# Mutating a minibinder against archaeal NusA

The starting design is a helical minibinder of 64 residues, modelled against the archaeal transcription elongation factor NusA.

Target sequence: MKSPICDICLKSGILCPGCQEKVIKGEISELEVEISLKLYNLLQKYKMPQELTFHKAIETDDTVVLVVGENQIGTIVGKGGKVVKSLQKDLEKKIRVIENTDDIKKIAQDLIHPARIAGINILYLPGGGTKKKLRIPVEDEKKLPIDTSIVEDIILRMAGESVDVVIE

Starting design: SRPRTAEEEEDLEILAEMSPDNRRWLKRYLIAYYRRYYGDSPNMARDLMLDVFDELEAADEAAQ

A model of the two together, with the target as the first chain:
Amino acid sequence: MKSPICDICLKSGILCPGCQEKVIKGEISELEVEISLKLYNLLQKYKMPQELTFHKAIETDDTVVLVVGENQIGTIVGKGGKVVKSLQKDLEKKIRVIENTDDIKKIAQDLIHPARIAGINILYLPGGGTKKKLRIPVEDEKKLPIDTSIVEDIILRMAGESVDVVIE
Amino acid sequence: SRPRTAEEEEDLEILAEMSPDNRRWLKRYLIAYYRRYYGDSPNMARDLMLDVFDELEAADEAAQ
Repeated sequence: MKSPICDICLKSGILCPGCQEKVIKGEISELEVEISLKLYNLLQKYKMPQELTFHKAIETDDTVVLVVGENQIGTIVGKGGKVVKSLQKDLEKKIRVIENTDDIKKIAQDLIHPARIAGINILYLPGGGTKKKLRIPVEDEKKLPIDTSIVEDIILRMAGESVDVVIE
Repeated sequence: SRPRTAEEEEDLEILAEMSPDNRRWLKRYLIAYYRRYYGDSPNMARDLMLDVFDELEAADEAAQ
């Protein structure tokens, strides 16, 4: 398993001076330390694949978005949700899992599933730039697990791109 | 009713510690995930998981 804290910290459960310094500097959050340690133990407890990469946690009001390696959402949400159940219980937060990617459509789809992205429009701005509008069908509004403003913020953090996420 | 499996007992212990709102939110996420990866075909692991959620929902309603 790879995480924001080093292998020695994962195995011992005790932060080394280097990882402690990163926490003090704000390069790693205390939540990311807690999740790293819990994930390490849960993967072993449930005999899940050990190749998981946990990149970071994005904390919103009542939801924590876990950013994992490509094709690794299933390590956390799969097998009847054993890992995600334990994390939600311990963190007392709602959890969604996304991949570490700058693919805006994939980021949005993984955040809002089972709601859908119906399409993406490209808007041409005065002054020569573009902006994307991600459309969610109006019939999917009641399925949305996360506010569209939070989806926009996560896309900005992950892909560095400001987009409009709209229900229409 | 049939005896619970060890897995069902562990799920009950974990899920009982959650608020009803967080349990409902997680149930919907797991249903959506199972449908995405396994489709709508019969799946015993999904059904056992849902039985645990449904038992806790019934207990919540009875306590009101």

All structures and binding effects described here are computed predictions, and none has been measured.

The binder's first helix faces a lysine-rich surface, where its E7, E10 and D11 form salt bridges with target K82, K45 and K85, respectively. Along its second helix, W25 and Y29 lie against the target strand running from K94 to V97, while L26, L30, Y33 and Y34 meet the glycine-rich target loop around G80 and the flanking helices.

Each design is made from, and compared with, the best design so far. Mutations carry forward only when that design is replaced.

## Design 1: L26V/F53Q

What happens when binder L26 is shortened and F53 becomes polar?

Result: The pair is predicted to diminish binding greatly. Binder L26 rests against target V84, K85 and Q88, whereas F53 only grazes K85. Valine may be too short to fill leucine's place, but the mutant cannot be positioned reliably, so its contacts are unknown.

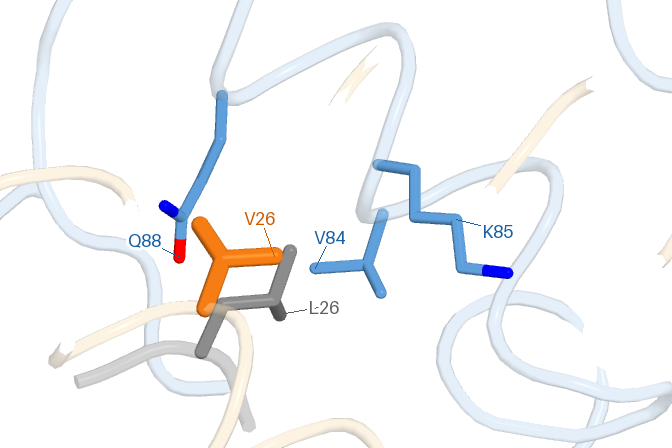
L26V overlaid on the earlier pose near target V84, K85 and Q88, with the old side chain gray, the new one orange and target residues blue. Each close-up shows one of several predicted models, with close polar atoms joined by dashes; some don't hold up in repeat predictions, and the text doesn't count them.

## Design 2: A32Y/Y33H/R36S

How does the far end of the second helix respond to three new side chains?

Result: They are predicted to be harmful. Originally, binder A32 sits against target H113 and P114, Y33 covers target V77 and G78, and R36 pairs with target D110. No dependable pose emerges afterward. Crowding at position 32 and removal of the salt bridge are both plausible causes.

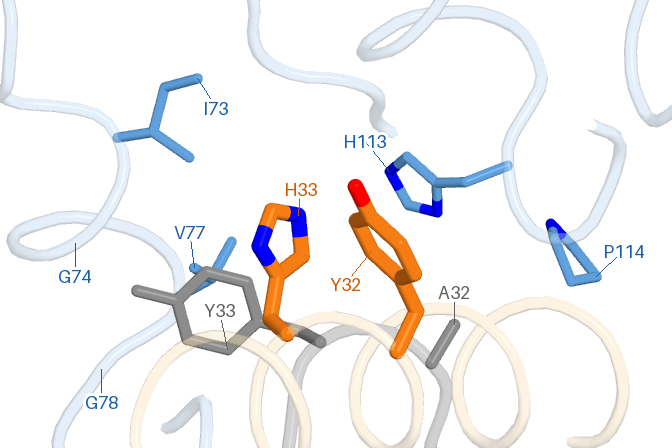
A32Y/Y33H beside target V77, G78, H113 and P114.

## Design 3: N22G/W25Y

What do glycine and tyrosine do early in the second helix?

Result: They are predicted to boost binding, and both carry forward. Binder W25 lay against target K94, I95, R96 and P145. Tyrosine keeps the K94 contact and hydrogen-bonds to R96 and the I95 backbone. Binder position 22 trades contact with target K94 for a backbone hydrogen bond to Q88. The new polar bonds may explain the gain, though neither mutation is tested alone.

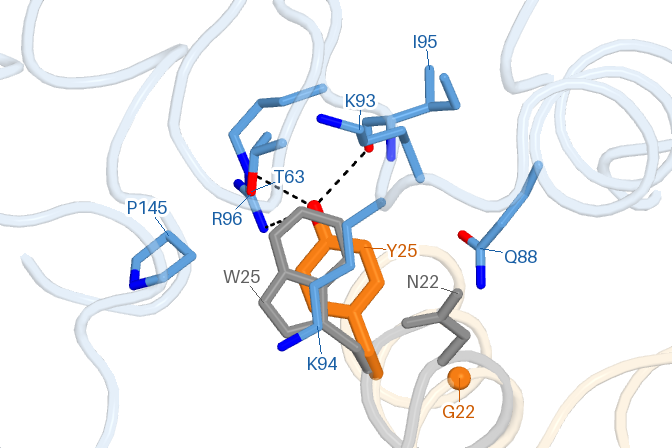
N22G/W25Y with target Q88, K94, I95 and R96.

## Design 4: Y29V/M49Y

What if the binder gives up a tyrosine at 29 and gains one at loop position 49?

Result: This is predicted to be very harmful. Binder Y29 touches target V77, R96 and H113 and hydrogen-bonds to the V97 backbone, while M49 meets target G80. The mutant has no trustworthy placement. Valine lacks tyrosine's reach and hydroxyl, a likely cost, although the ring at 49 could also interfere.

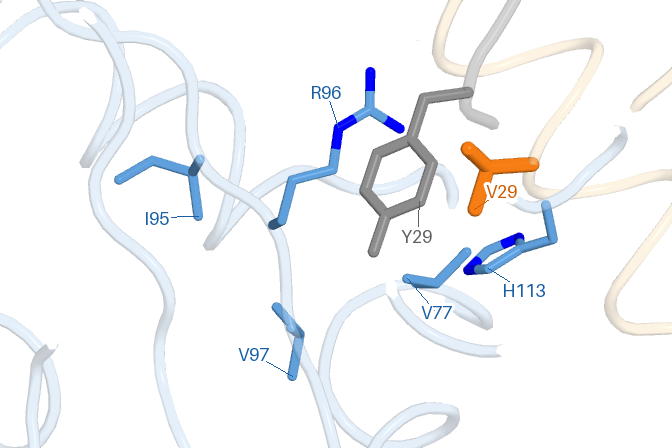
Y29V near target V77, R96, V97 and H113.

## Design 5: L15I/F53K

What follows from changing two binder residues near target K85?

Result: The pair is predicted to be harmless, with no clear gain, and is not kept. Binder I15 touches target K85 as leucine did, while K53, in the fourth helix, has no lasting target contact. Elsewhere, binder E55 gains a salt bridge to K85 and E10 loses target Y46, changes that may offset each other.

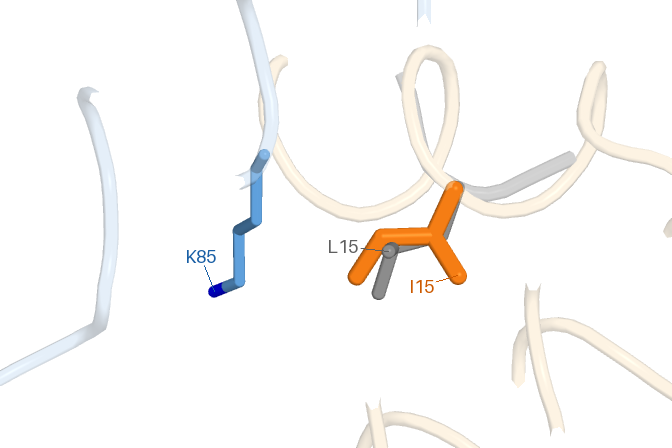
L15I next to target K85.

## Design 6: I14D/Y29D/L30M

How do two aspartates and a methionine fare on the binding face?

Result: The combination is predicted to diminish binding sharply. Binder I14 had leaned on target K85 and K89, Y29 on the target strand, and L30 on target G81. The new arrangement is uncertain. Despite the positive charges nearby, short aspartates probably cannot replace the nonpolar surface that lay along the lysine and arginine side chains.

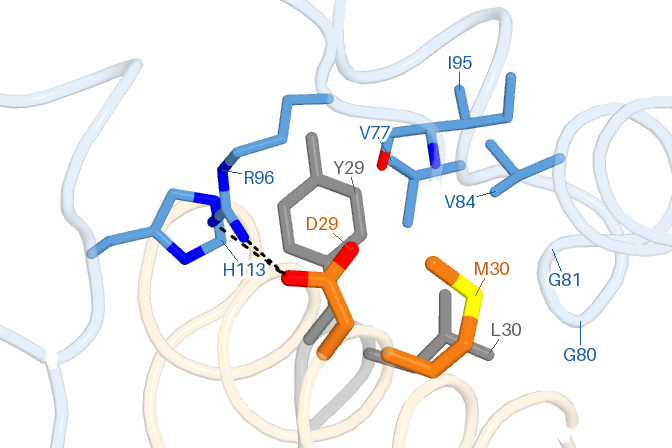
Y29D/L30M among target V77, G81, V84 and R96.

## Design 7: M18S/Y29H

What is the effect of serine at binder position 18 and histidine at 29?

Result: Together they are predicted to be strongly harmful. Binder M18, in the loop after the first helix, spans target K85, Q88 and K89. Serine is probably too small to do so, and histidine offers the target strand a smaller ring. Without a reliable model of the complex, both explanations remain tentative.

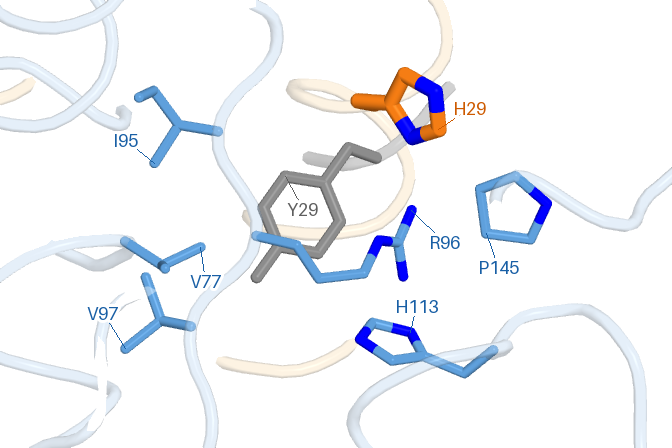
Y29H overlaid on the earlier pose beside target V77, R96 and V97.

## Design 8: E10M/L15V/Y33F

What if the binder sheds a charge and a hydroxyl while L15 shrinks?

Result: These mutations are predicted to diminish binding greatly. Binder E10 had a salt bridge with target K45 and a hydrogen bond to target Y46, but methionine only brushes K45. Binder V15 still meets target K85, and F33 keeps most of tyrosine's contacts. The lost polar interactions at position 10 are a reasonable suspect.

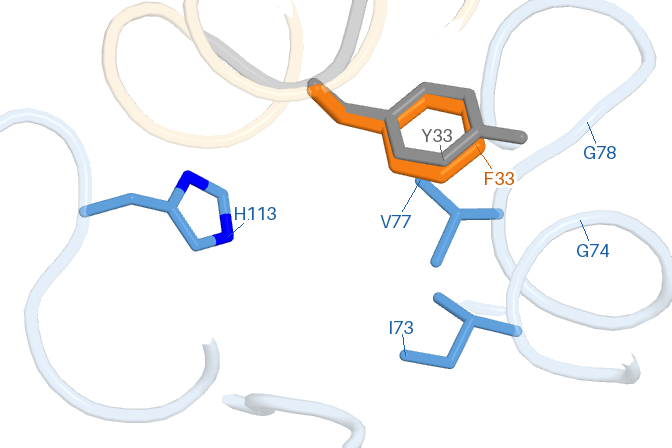
Y33F against target I73, G74, V77 and G78.

## Design 9: M18T/L30Y

How does a smaller residue at binder position 18 combine with a larger one at 30?

Result: The pairing is predicted to be very harmful. Binder T18 hardly reaches target Q88 and K89. Y30 contacts target V77 and V84 instead of G81, and neighboring Y29 loses its contacts with target V77 and R96. The added ring may displace its neighbor, compounding the loss of methionine.

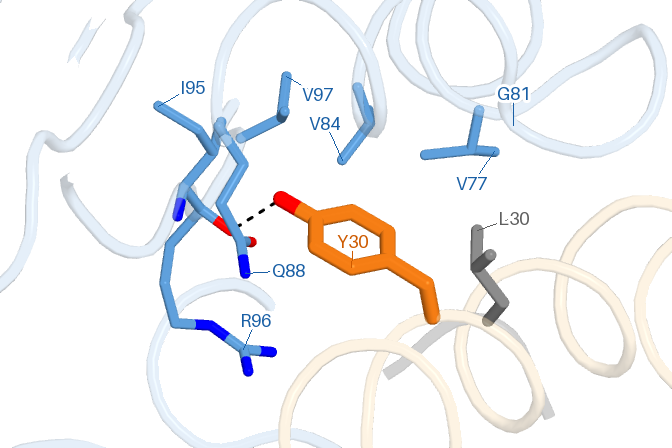
L30Y with target V77, G81 and V84.

## Design 10: L15A/Y25R

What comes of alanine at binder position 15 and arginine at 25?

Result: They are predicted to diminish binding severely, and the binder's placement becomes uncertain. Arginine would bring positive charge to where Y25 met target K94 and R96, which may cause repulsion. Alanine would also offer target K85 less surface than leucine did.

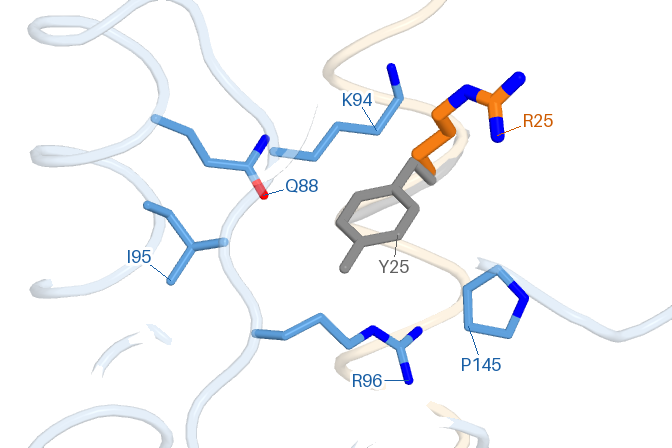
Y25R near target K94, I95 and R96.

## Design 11: L30I/A45D

What happens with isoleucine at binder position 30 and aspartate in the third helix?

Result: This design is predicted to boost binding greatly and becomes the best design so far. Binder I30 touches target G80 as well as G81, and D45 reaches target K79, whereas alanine had no stable contact. Binder Y34 also gains a hydrogen bond to the K79 backbone. Together, the mutations seem to fit the target loop more closely, perhaps aided by opposite charges.

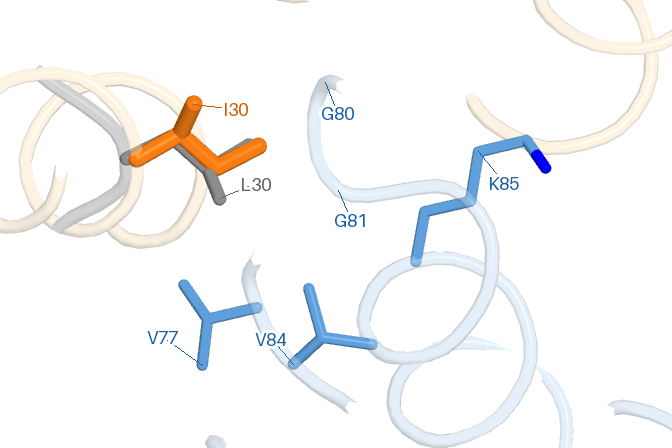
L30I beside target G80, G81 and V84.

## Design 12: D11I/Y25Q/M49T

How do mutations at three separate parts of the interface add up?

Result: The set is predicted to be highly harmful. Binder D11 had formed salt bridges with target K82 and K85, which isoleucine cannot make. Y25 had bonded to the target strand, and M49 had touched target G80, K82 and K85. Losing the acid may matter most, but there is no dependable pose to confirm it.

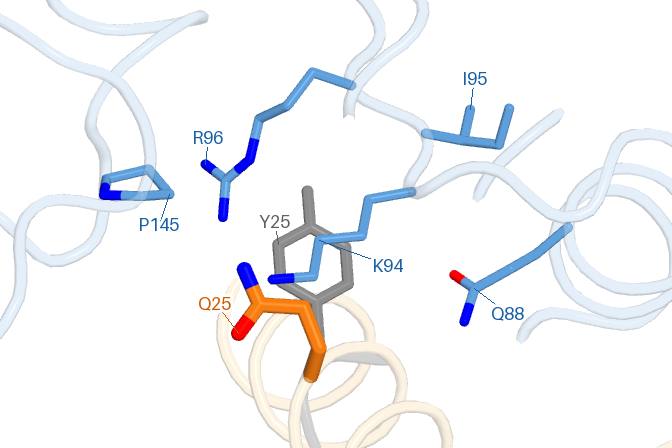
Y25Q overlaid on the earlier pose near target K94, I95 and R96.

## Design 13: Y25F/Y29H

What if other rings replace both binder tyrosines facing the target strand?

Result: The swap is predicted to diminish binding greatly. Binder F25 still touches target K94 but loses the hydrogen bonds to I95 and R96. H29 keeps the bond to the target V97 backbone, though it no longer reaches H113. The cost could come from either ring or from both.

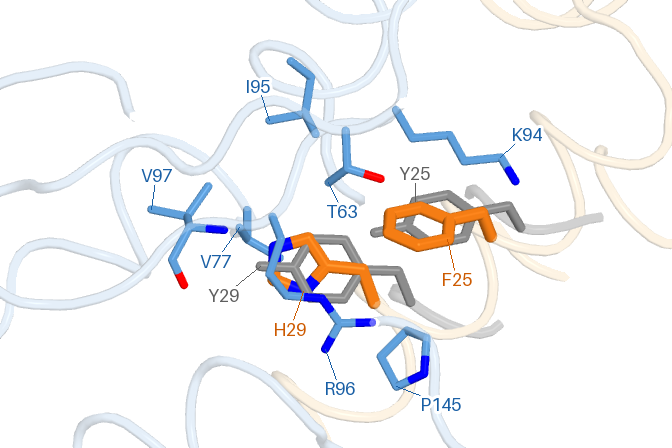
Y25F/Y29H with target V77, K94, I95, R96 and V97.

## Design 14: Y29L/A32E

How do leucine and glutamate fare in the second helix?

Result: They are predicted to be very harmful, and the complex cannot be modelled with confidence. Leucine cannot reproduce the side-chain hydrogen bond from binder Y29 to target V97. Glutamate may also be too large for the spot where binder A32 meets target P114.

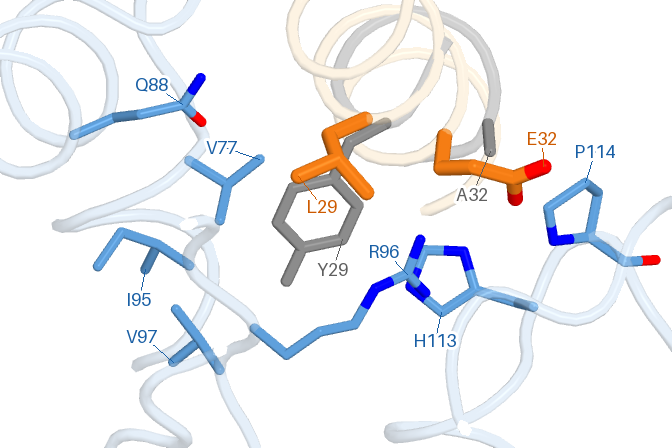
Y29L/A32E overlaid on the earlier pose beside target V77, V97, H113 and P114.

## Design 15: Y33F/D45E/R46K

What do three chemically conservative mutations do?

Result: They are predicted to diminish binding. Binder F33 retains target I73, G74, V77 and G78, E45 retains target K79, and K46 skims target G80 as arginine did. These contacts do not explain the decline, although elsewhere binder D11 loses its salt bridge to target K82.

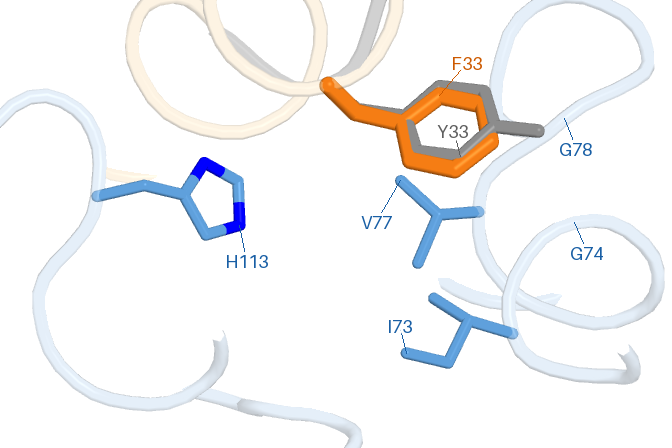
Y33F next to target I73, G74, V77 and G78.

## Design 16: I14V/Y34W

What follows when binder I14 gets smaller and Y34 gets larger?

Result: The pair is predicted to be harmful. Binder V14 preserves the contacts with target K85 and K89. Y34 had hydrogen-bonded to the backbone of target K79 and G80, whereas tryptophan only grazes G80. This suggests that tyrosine's hydroxyl suits the loop's exposed backbone.

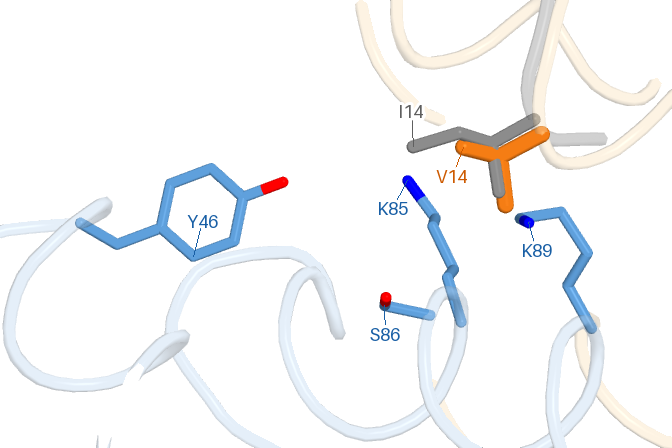
I14V near target K85 and K89.

## Design 17: Y25Q/M49N

How does the binder respond to amide side chains at 25 and 49?

Result: They are predicted to leave binding about unchanged and are not kept. Binder Q25 hydrogen-bonds to target K94 instead of I95 and R96, while N49 retains only faint contact with target K85. Neither original side chain appears essential, which points toward D11I as the main problem in design 12.

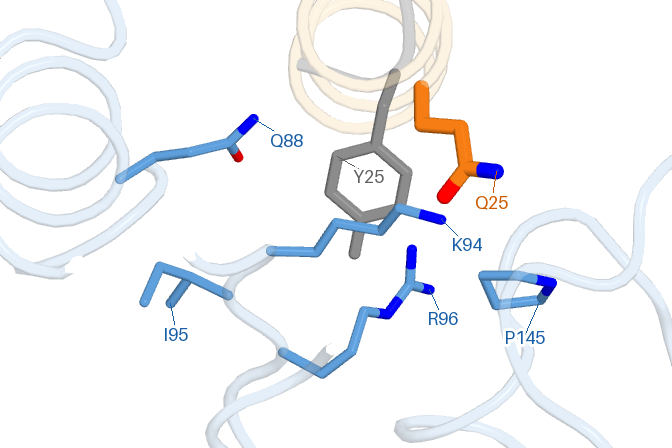
Y25Q beside target K94, I95 and R96.

## Design 18: S1G/E17R/M49S

What happens when a charge reversal in the first helix joins two smaller loop residues?

Result: The trio is predicted to be helpful and is kept. Binder R17 still touches target K89, but like charges replace a salt bridge. S49 gives up most of methionine's contacts, and position 1 stays off the interface. These changes do not explain the gain. It may arise elsewhere, as binder E7 and E10 gain bonds to target K82, and A32 to target H113.

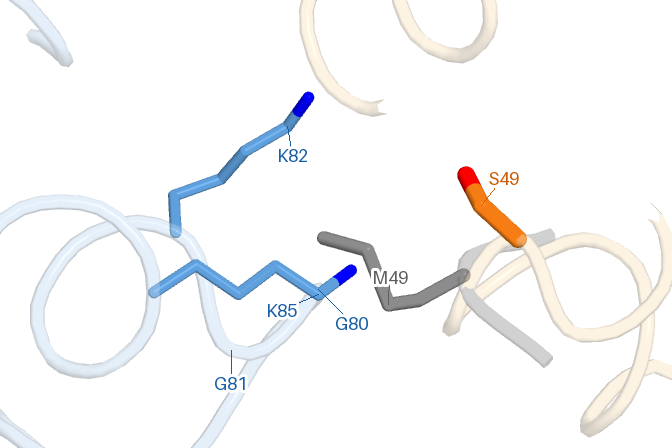
M49S with target G80, G81, K82 and K85.

## The final design

Design 18 is the best overall, carrying S1G/E17R/N22G/W25Y/L30I/A45D/M49S. Together these mutations are predicted to boost binding greatly over the start, and the interface is modelled with confidence.

Final sequence: GRPRTAEEEEDLEILARMSPDGRRYLKRYIIAYYRRYYGDSPNMDRDLSLDVFDELEAADEAAQ

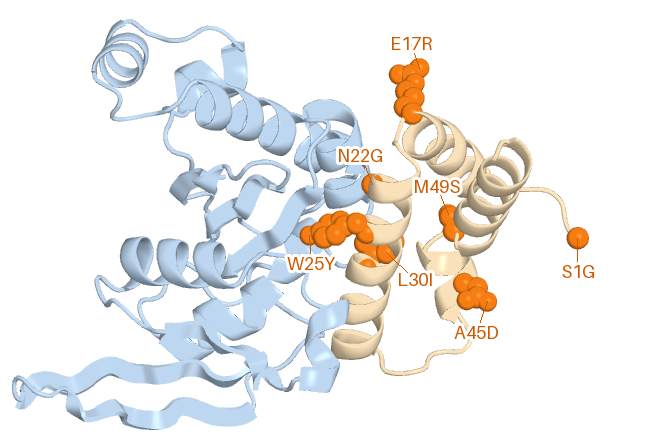
The final complex, with the target pale blue, the binder pale orange and side chains that differ from the start as orange spheres.

## What does this target want from a binder?

The predictions favor acids at binder positions 10 and 11, facing target K45, K82 and K85, with nonpolar I14, M18 and L26 lying along the target helix around K85. At the target strand, they favor tyrosine at binder position 29 and an uncharged hydrogen-bonding residue, tyrosine or glutamine, at 25, accompanied by glycine at 22. Around the glycine-rich target loop, the preferred binder combination is I30, Y33, Y34 and D45. Small A32 and basic R36 suit target P114 and D110, respectively.

Binder positions 49 and 53 appear more tolerant. The predictions disfavor designs that replace Y29, remove the acids at 10 or 11, shorten M18 or L26, add bulk at 30 or 32, or put arginine at 25. Because every design combines mutations, these preferences for individual positions remain inferences.